The target was the chitin-binding type-2 domain-containing protein from Cherax quadricarinatus.

Target sequence: MASQALEPRSTARKMRTCFLLVTGTLLAAAATTQKPPTLCPEEVSALCPPELGEFPELYAFPDDCSKFCKCSYDGLAWEKQCPGTLLWDDDLKTCNYPENVDCGTRPVP

Starting minibinder sequence: MEEEILKKKPKLPPEKVEALEEFMGEQFEDDVEWVYKKNGGKVTEEQIERIEQRLMEKAYKVLQ

All structures and binding outcomes described here were predicted by computation, not measured.

The first candidate, E4F, scored above the starting design and became the baseline. Neither glutamate nor phenylalanine made a lasting target contact from this position in the binder's first helix. The binder shifted on the target, but no direct interaction explained the predicted gain.

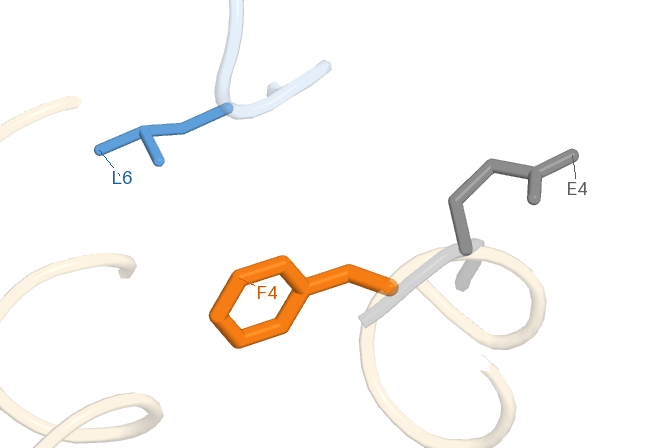
E4F near target Leu6, with the old binder laid onto the new pose, the old side chain in gray, the new one in orange and the target residue in blue. The close-ups each come from a single predicted structure, whose polar contacts are dashed; a bond that most other predictions lack is treated as absent in the text.

L20N+E22V+K37Y came out far behind in the prediction. In the binder's second helix, Leu20 had packed against target Tyr97, whereas the polar Asn20 only grazed that ring and target Leu86. Binder Val22 and Tyr37 kept the existing contacts with target Pro83 and Tyr73, respectively. Poorer packing at Tyr97 may have contributed, though the replacements were not tested separately.

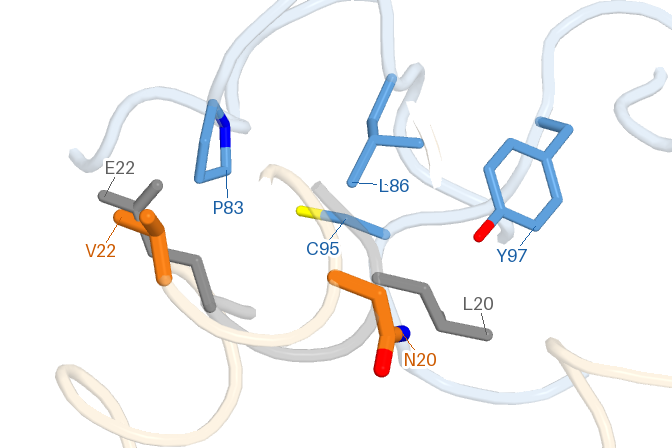
L20N and E22V with target Pro83, Leu86, Cys95 and Tyr97.

F23H+D30E+V43I gave a predicted gain and was carried forward alongside E4F. Binder Phe23, in the second helix, had rested against target Phe68, Pro83, Thr94 and Cys95. Histidine kept most of that packing and added hydrogen bonds to Thr94 and the Cys95 backbone, suggesting that a polar ring suited this partly polar patch. Binder Glu30 preserved the aspartate's salt bridges to target Lys70 and Lys80, while binder loop position 43 stayed out of the interface. His23 was a plausible but unproven source of the gain.

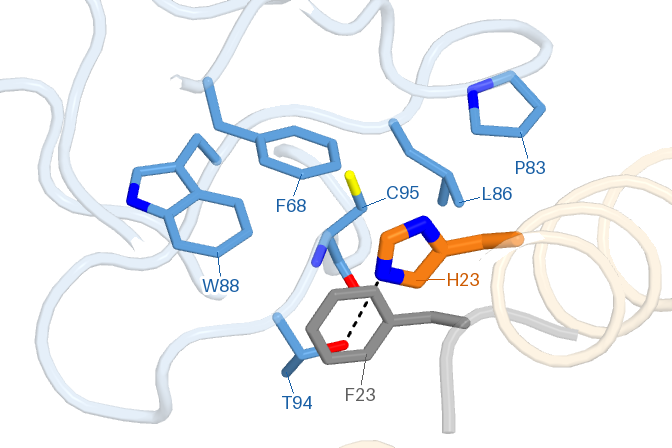
F23H among target Phe68, Pro83, Leu86, Trp88, Thr94 and Cys95.

With L12S+H23F+D31L, the predicted loss was large. Serine in the binder's loop gave up the contact Leu12 had made with target Tyr97, and restoring Phe23 removed the histidine's hydrogen bonds. Binder Leu31 lay against target Phe55 and Pro56 but could not replace the aspartate's salt bridge to target Lys70. In the altered pose, binder Gln27 also let go of target Phe68 and Lys70, so several losses probably added up.

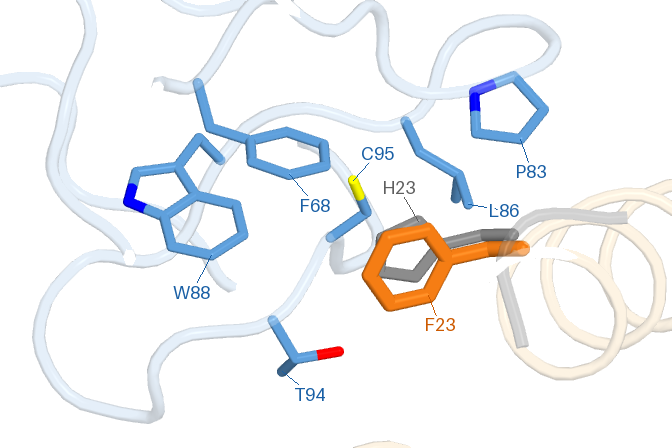
H23F with target Phe68, Pro83, Thr94 and Cys95, the old binder overlaid on the new pose.

K16V+E29Y+I51Y scored far below the baseline. Binder Lys16, in the second helix, had formed a salt bridge with target Glu99 and a backbone hydrogen bond to target Tyr97; valine kept only the packing against Tyr97. Binder Tyr29 reached target Val22, and binder Tyr51 bonded to the backbone of target Glu54. These additions apparently did not offset the losses, which extended to binder Leu20, Glu30 and Trp34 as the pose changed.

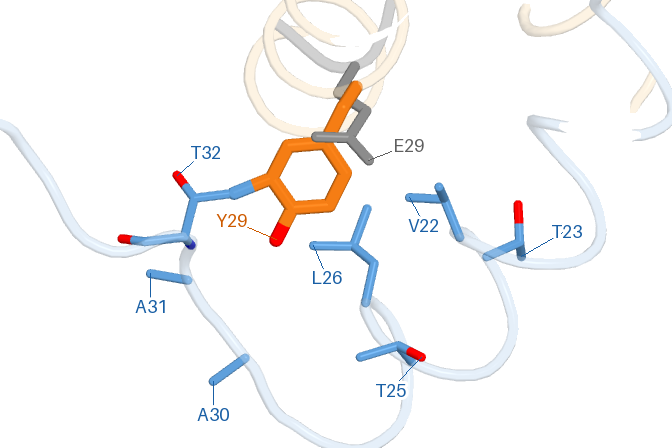
E29Y beside target Val22, Thr23 and Leu26.

K37R left the prediction about level and was not kept. Arginine lay against target Tyr73 as the binder's lysine had, but without the lysine's hydrogen bond to that residue, which therefore seemed dispensable.

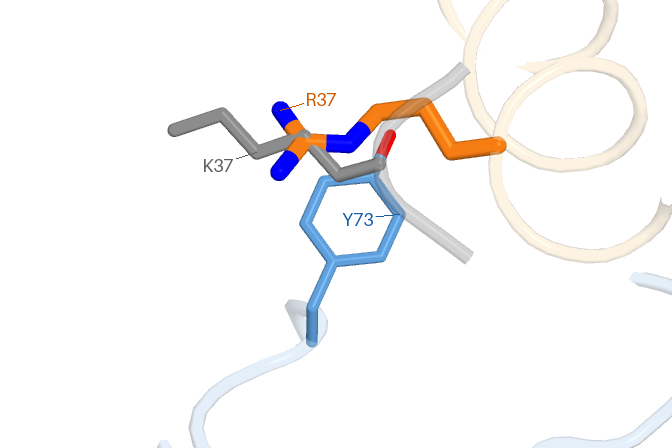
K37R next to target Tyr73.

The candidate E49S+R50N+K58E brought a large predicted loss. All three positions lay in the binder's third helix, with position 49 outside the interface. Asn50 lost the arginine's salt bridge to target Glu54. Binder Lys58 had packed against target Lys93 and Thr94 and bonded to the Lys93 backbone, whereas glutamate only brushed those residues. Losing either long, basic side chain could have been responsible.

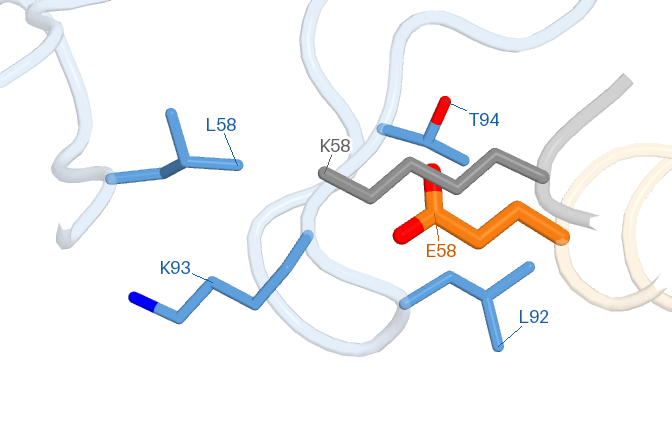
K58E with target Leu58, Leu92, Lys93 and Thr94.

F4D+E26F+K37W scored on a par with the baseline, which stayed in place. Binder position 4 still had no stable partner, and position 26 traded faint contacts with target Gln81 and Pro83 for another with target Ala30. Binder Trp37 packed against target Tyr73 without a hydrogen bond. Despite its earlier predicted gain, binder Phe4 did not appear essential in this combination.

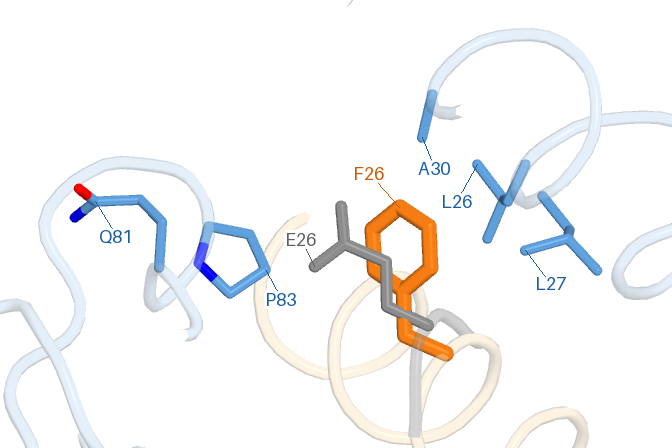
E26F with target Leu26, Leu27, Ala30, Gln81 and Pro83.

R54H made little difference to the prediction and was set aside. Histidine in the binder's third helix covered target Phe55 as arginine had, consistent with either flat group suiting that ring. Elsewhere, binder Trp34 lost its hydrogen bonds to the backbone of target Gly53 and Glu54, while binder Lys38 gained one to Gly53.

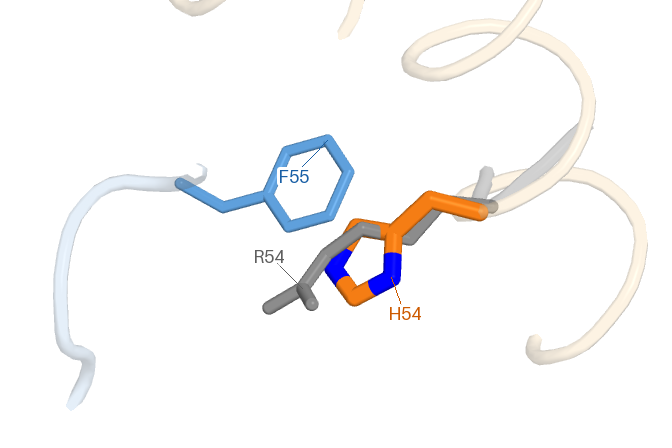
R54H beside target Phe55.

W34R+E49D+E52R came out roughly even, leaving the baseline unchanged. Binder Trp34, in the second helix, had spread across target Leu52, Phe55, Pro56, Ser72 and Tyr73. Arginine retained Leu52, Phe55, Pro56 and the hydrogen bonds to the backbone of target Gly53 and Glu54, probably because it too is large and donates hydrogen bonds. Binder Asp49 and Arg52 made no persistent target contact.

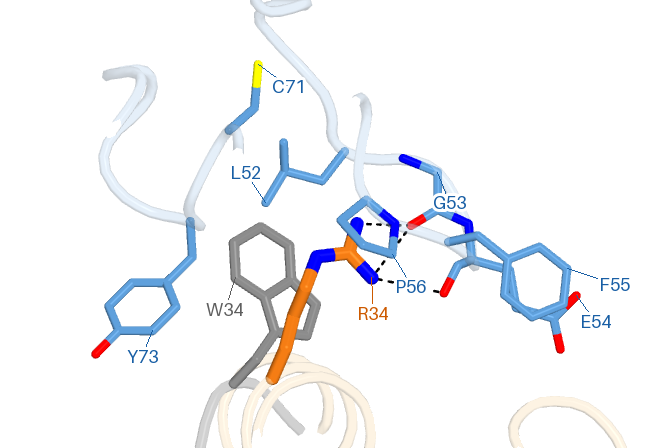
W34R among target Leu52, Gly53, Glu54, Phe55 and Pro56.

F4W+E29A+R54L came out behind in the prediction. Binder Trp4 just grazed target Thr11, binder Ala29 gave up a marginal contact with target Thr23, and binder Leu54 still covered target Phe55. Binder Asp31 left target Pro56, while binder Glu52 engaged target Arg16. These mixed changes offered no clear explanation.

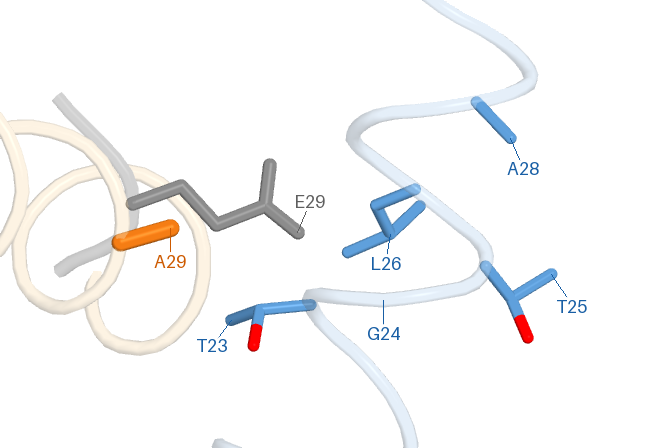
E29A near target Thr23, Gly24, Thr25 and Leu26.

L20M+E30Q+K38F scored far below the baseline. Binder Met20 kept target Tyr97 and added target Leu86. The binder's neutral Gln30 hydrogen-bonded to target Lys70 but lost the salt bridges to Lys70 and Lys80, and binder Phe38 held target Leu52 without reaching Gly53. Removing the charge opposite the target's lysines was a likely contributor, though it was not isolated.

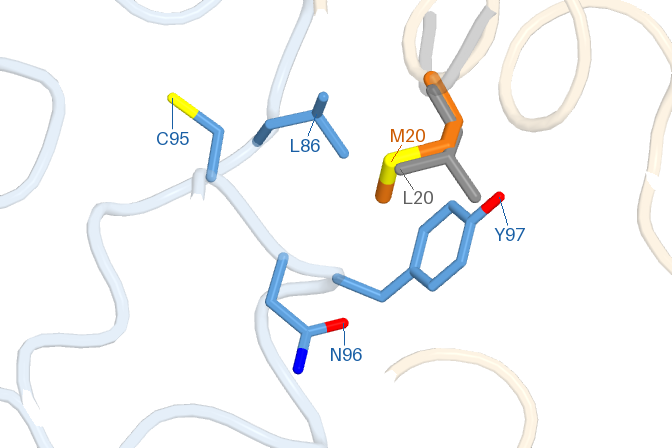
L20M with target Leu86, Cys95, Asn96 and Tyr97, the old binder overlaid on the new pose.

E18R produced no appreciable predicted change and was not adopted. Neither side chain at this position in the binder's second helix held on to the target, which may explain why reversing the charge mattered little.

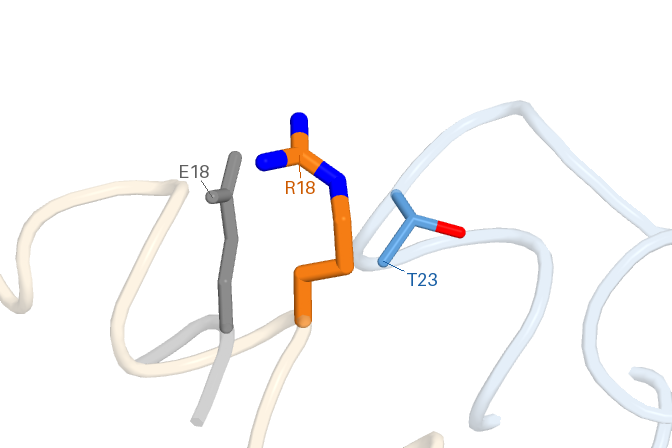
E18R shown with target Thr23.

K37M+K38R+K58P resulted in a predicted loss. Binder Met37 kept only the packing against target Tyr73, while binder Arg38 added hydrogen bonds to the backbone of target Leu52 and Gly53. Binder Pro58 still met target Thr94 but lost the lysine's hold on target Lys93. Proline, lacking a backbone amide hydrogen, may also have strained the third helix.

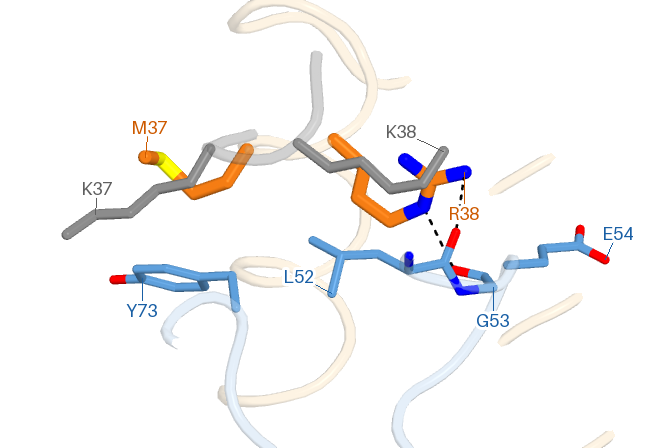
K38R and K37M with target Leu52, Gly53, Glu54 and Tyr73.

E2R+E18R+E21A came out ahead in the prediction and became the baseline. None of these positions in the binder's first two helices had a stable target contact before or after, so direct interactions did not explain the result. Since E18R alone had been neutral, the gain presumably required at least one of the other replacements.

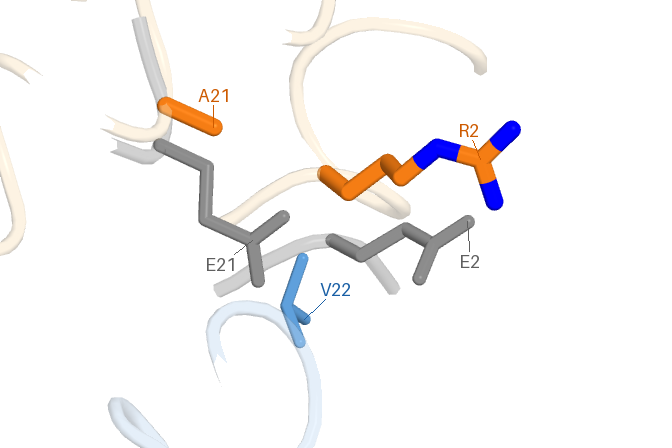
E21A and E2R shown with target Val22.

L20R+Y36R+K42N scored below that baseline. Binder Arg20 kept the leucine's contact with target Tyr97, reached target Leu86 and hydrogen-bonded to target Thr94 and the Cys95 backbone; the other replacements lay outside the interface. As the pose moved, however, binder Lys16 lost its hydrogen bond to Tyr97, binder Gln27 its hydrogen bond to target Lys70, and binder Asp31 its salt bridge to that lysine. The new contacts may have cost more useful ones.

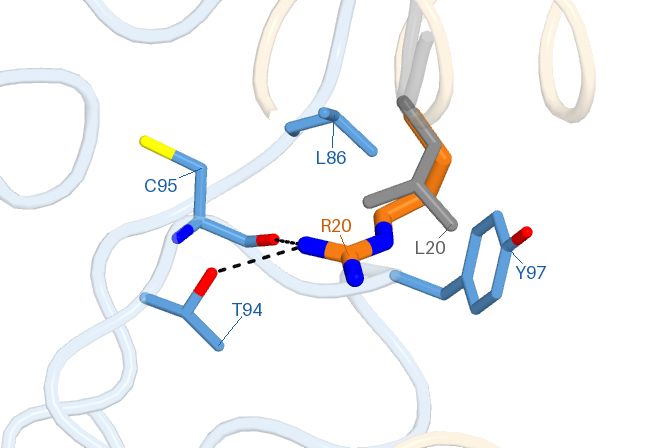
L20R among target Leu86, Thr94, Cys95 and Tyr97.

M24G was essentially a tie and was not retained. This methionine in the binder's second helix had only skimmed target Thr94, so glycine apparently had little contact to lose.

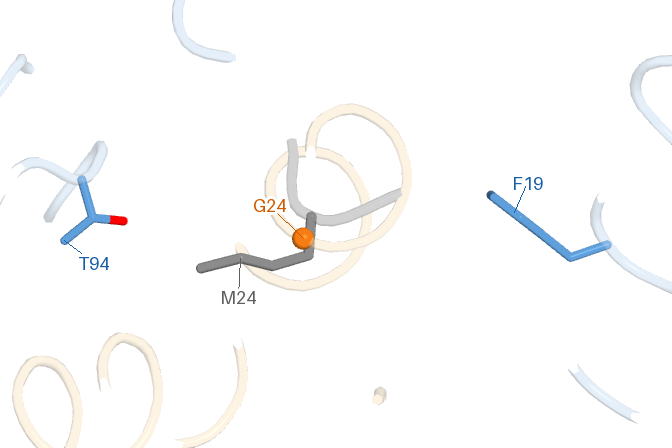
M24G with target Phe19 and Thr94.

K16F+K37N+L63D came out far behind in the prediction. Binder Phe16 packed against target Tyr97 and Pro98 but, like valine earlier, lost the salt bridge to target Glu99 and the hydrogen bond to Tyr97, a plausible shared cause. Binder Asn37 lost the hydrogen bond to target Tyr73, and binder position 63 remained at the fringe of Tyr97.

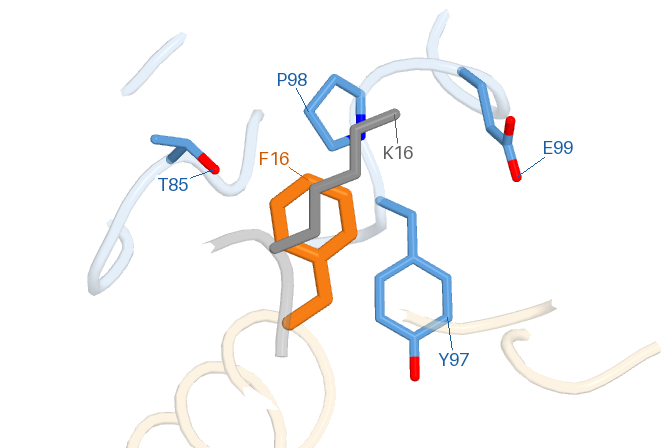
K16F beside target Thr85, Tyr97, Pro98 and Glu99.

The best design overall carried E2R+E4F+E18R+E21A+F23H+D30E+V43I. It scored far above the starting design, with a confidently predicted interface.

Final sequence: MREFILKKKPKLPPEKVRALAEHMGEQFEEDVEWVYKKNGGKITEEQIERIEQRLMEKAYKVLQ

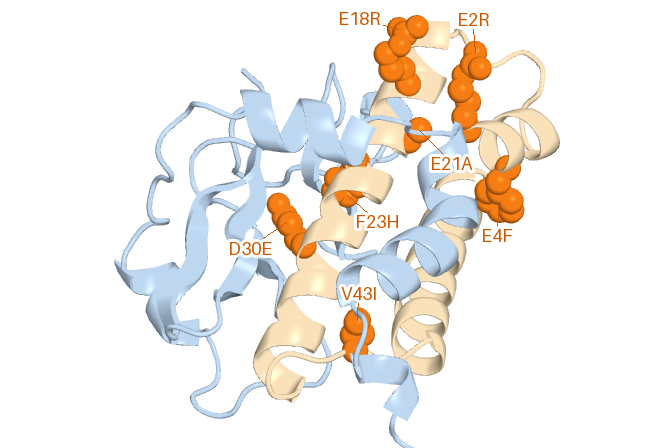
The final complex, with the target in pale blue, the binder in pale orange and side chains that differ from the start as orange spheres.

The predictions favored an interface carried by the binder's second helix: a positive Lys16 facing target Glu99, a hydrophobic Leu20 against target Tyr97, a polar ring at position 23 for target Thr94 and Cys95, and binder Gln27 with acids at 30 and 31 around target Lys70 and Lys80. Binder position 34 suited a large hydrogen-bond donor, tryptophan or arginine, against the target's Leu52–Pro56 loop. In the binder's third helix, the predictions favored the long, basic Arg50 and Lys58, opposite target Glu54 and the Lys93 backbone. Binder positions 18, 24, 37 and 54 each tolerated a lone replacement. Most other preferences were inferred from combined replacements, but the predictions went against candidates that removed the interface salt bridges, replaced binder Leu20 or put proline in the third helix, even when new contacts formed.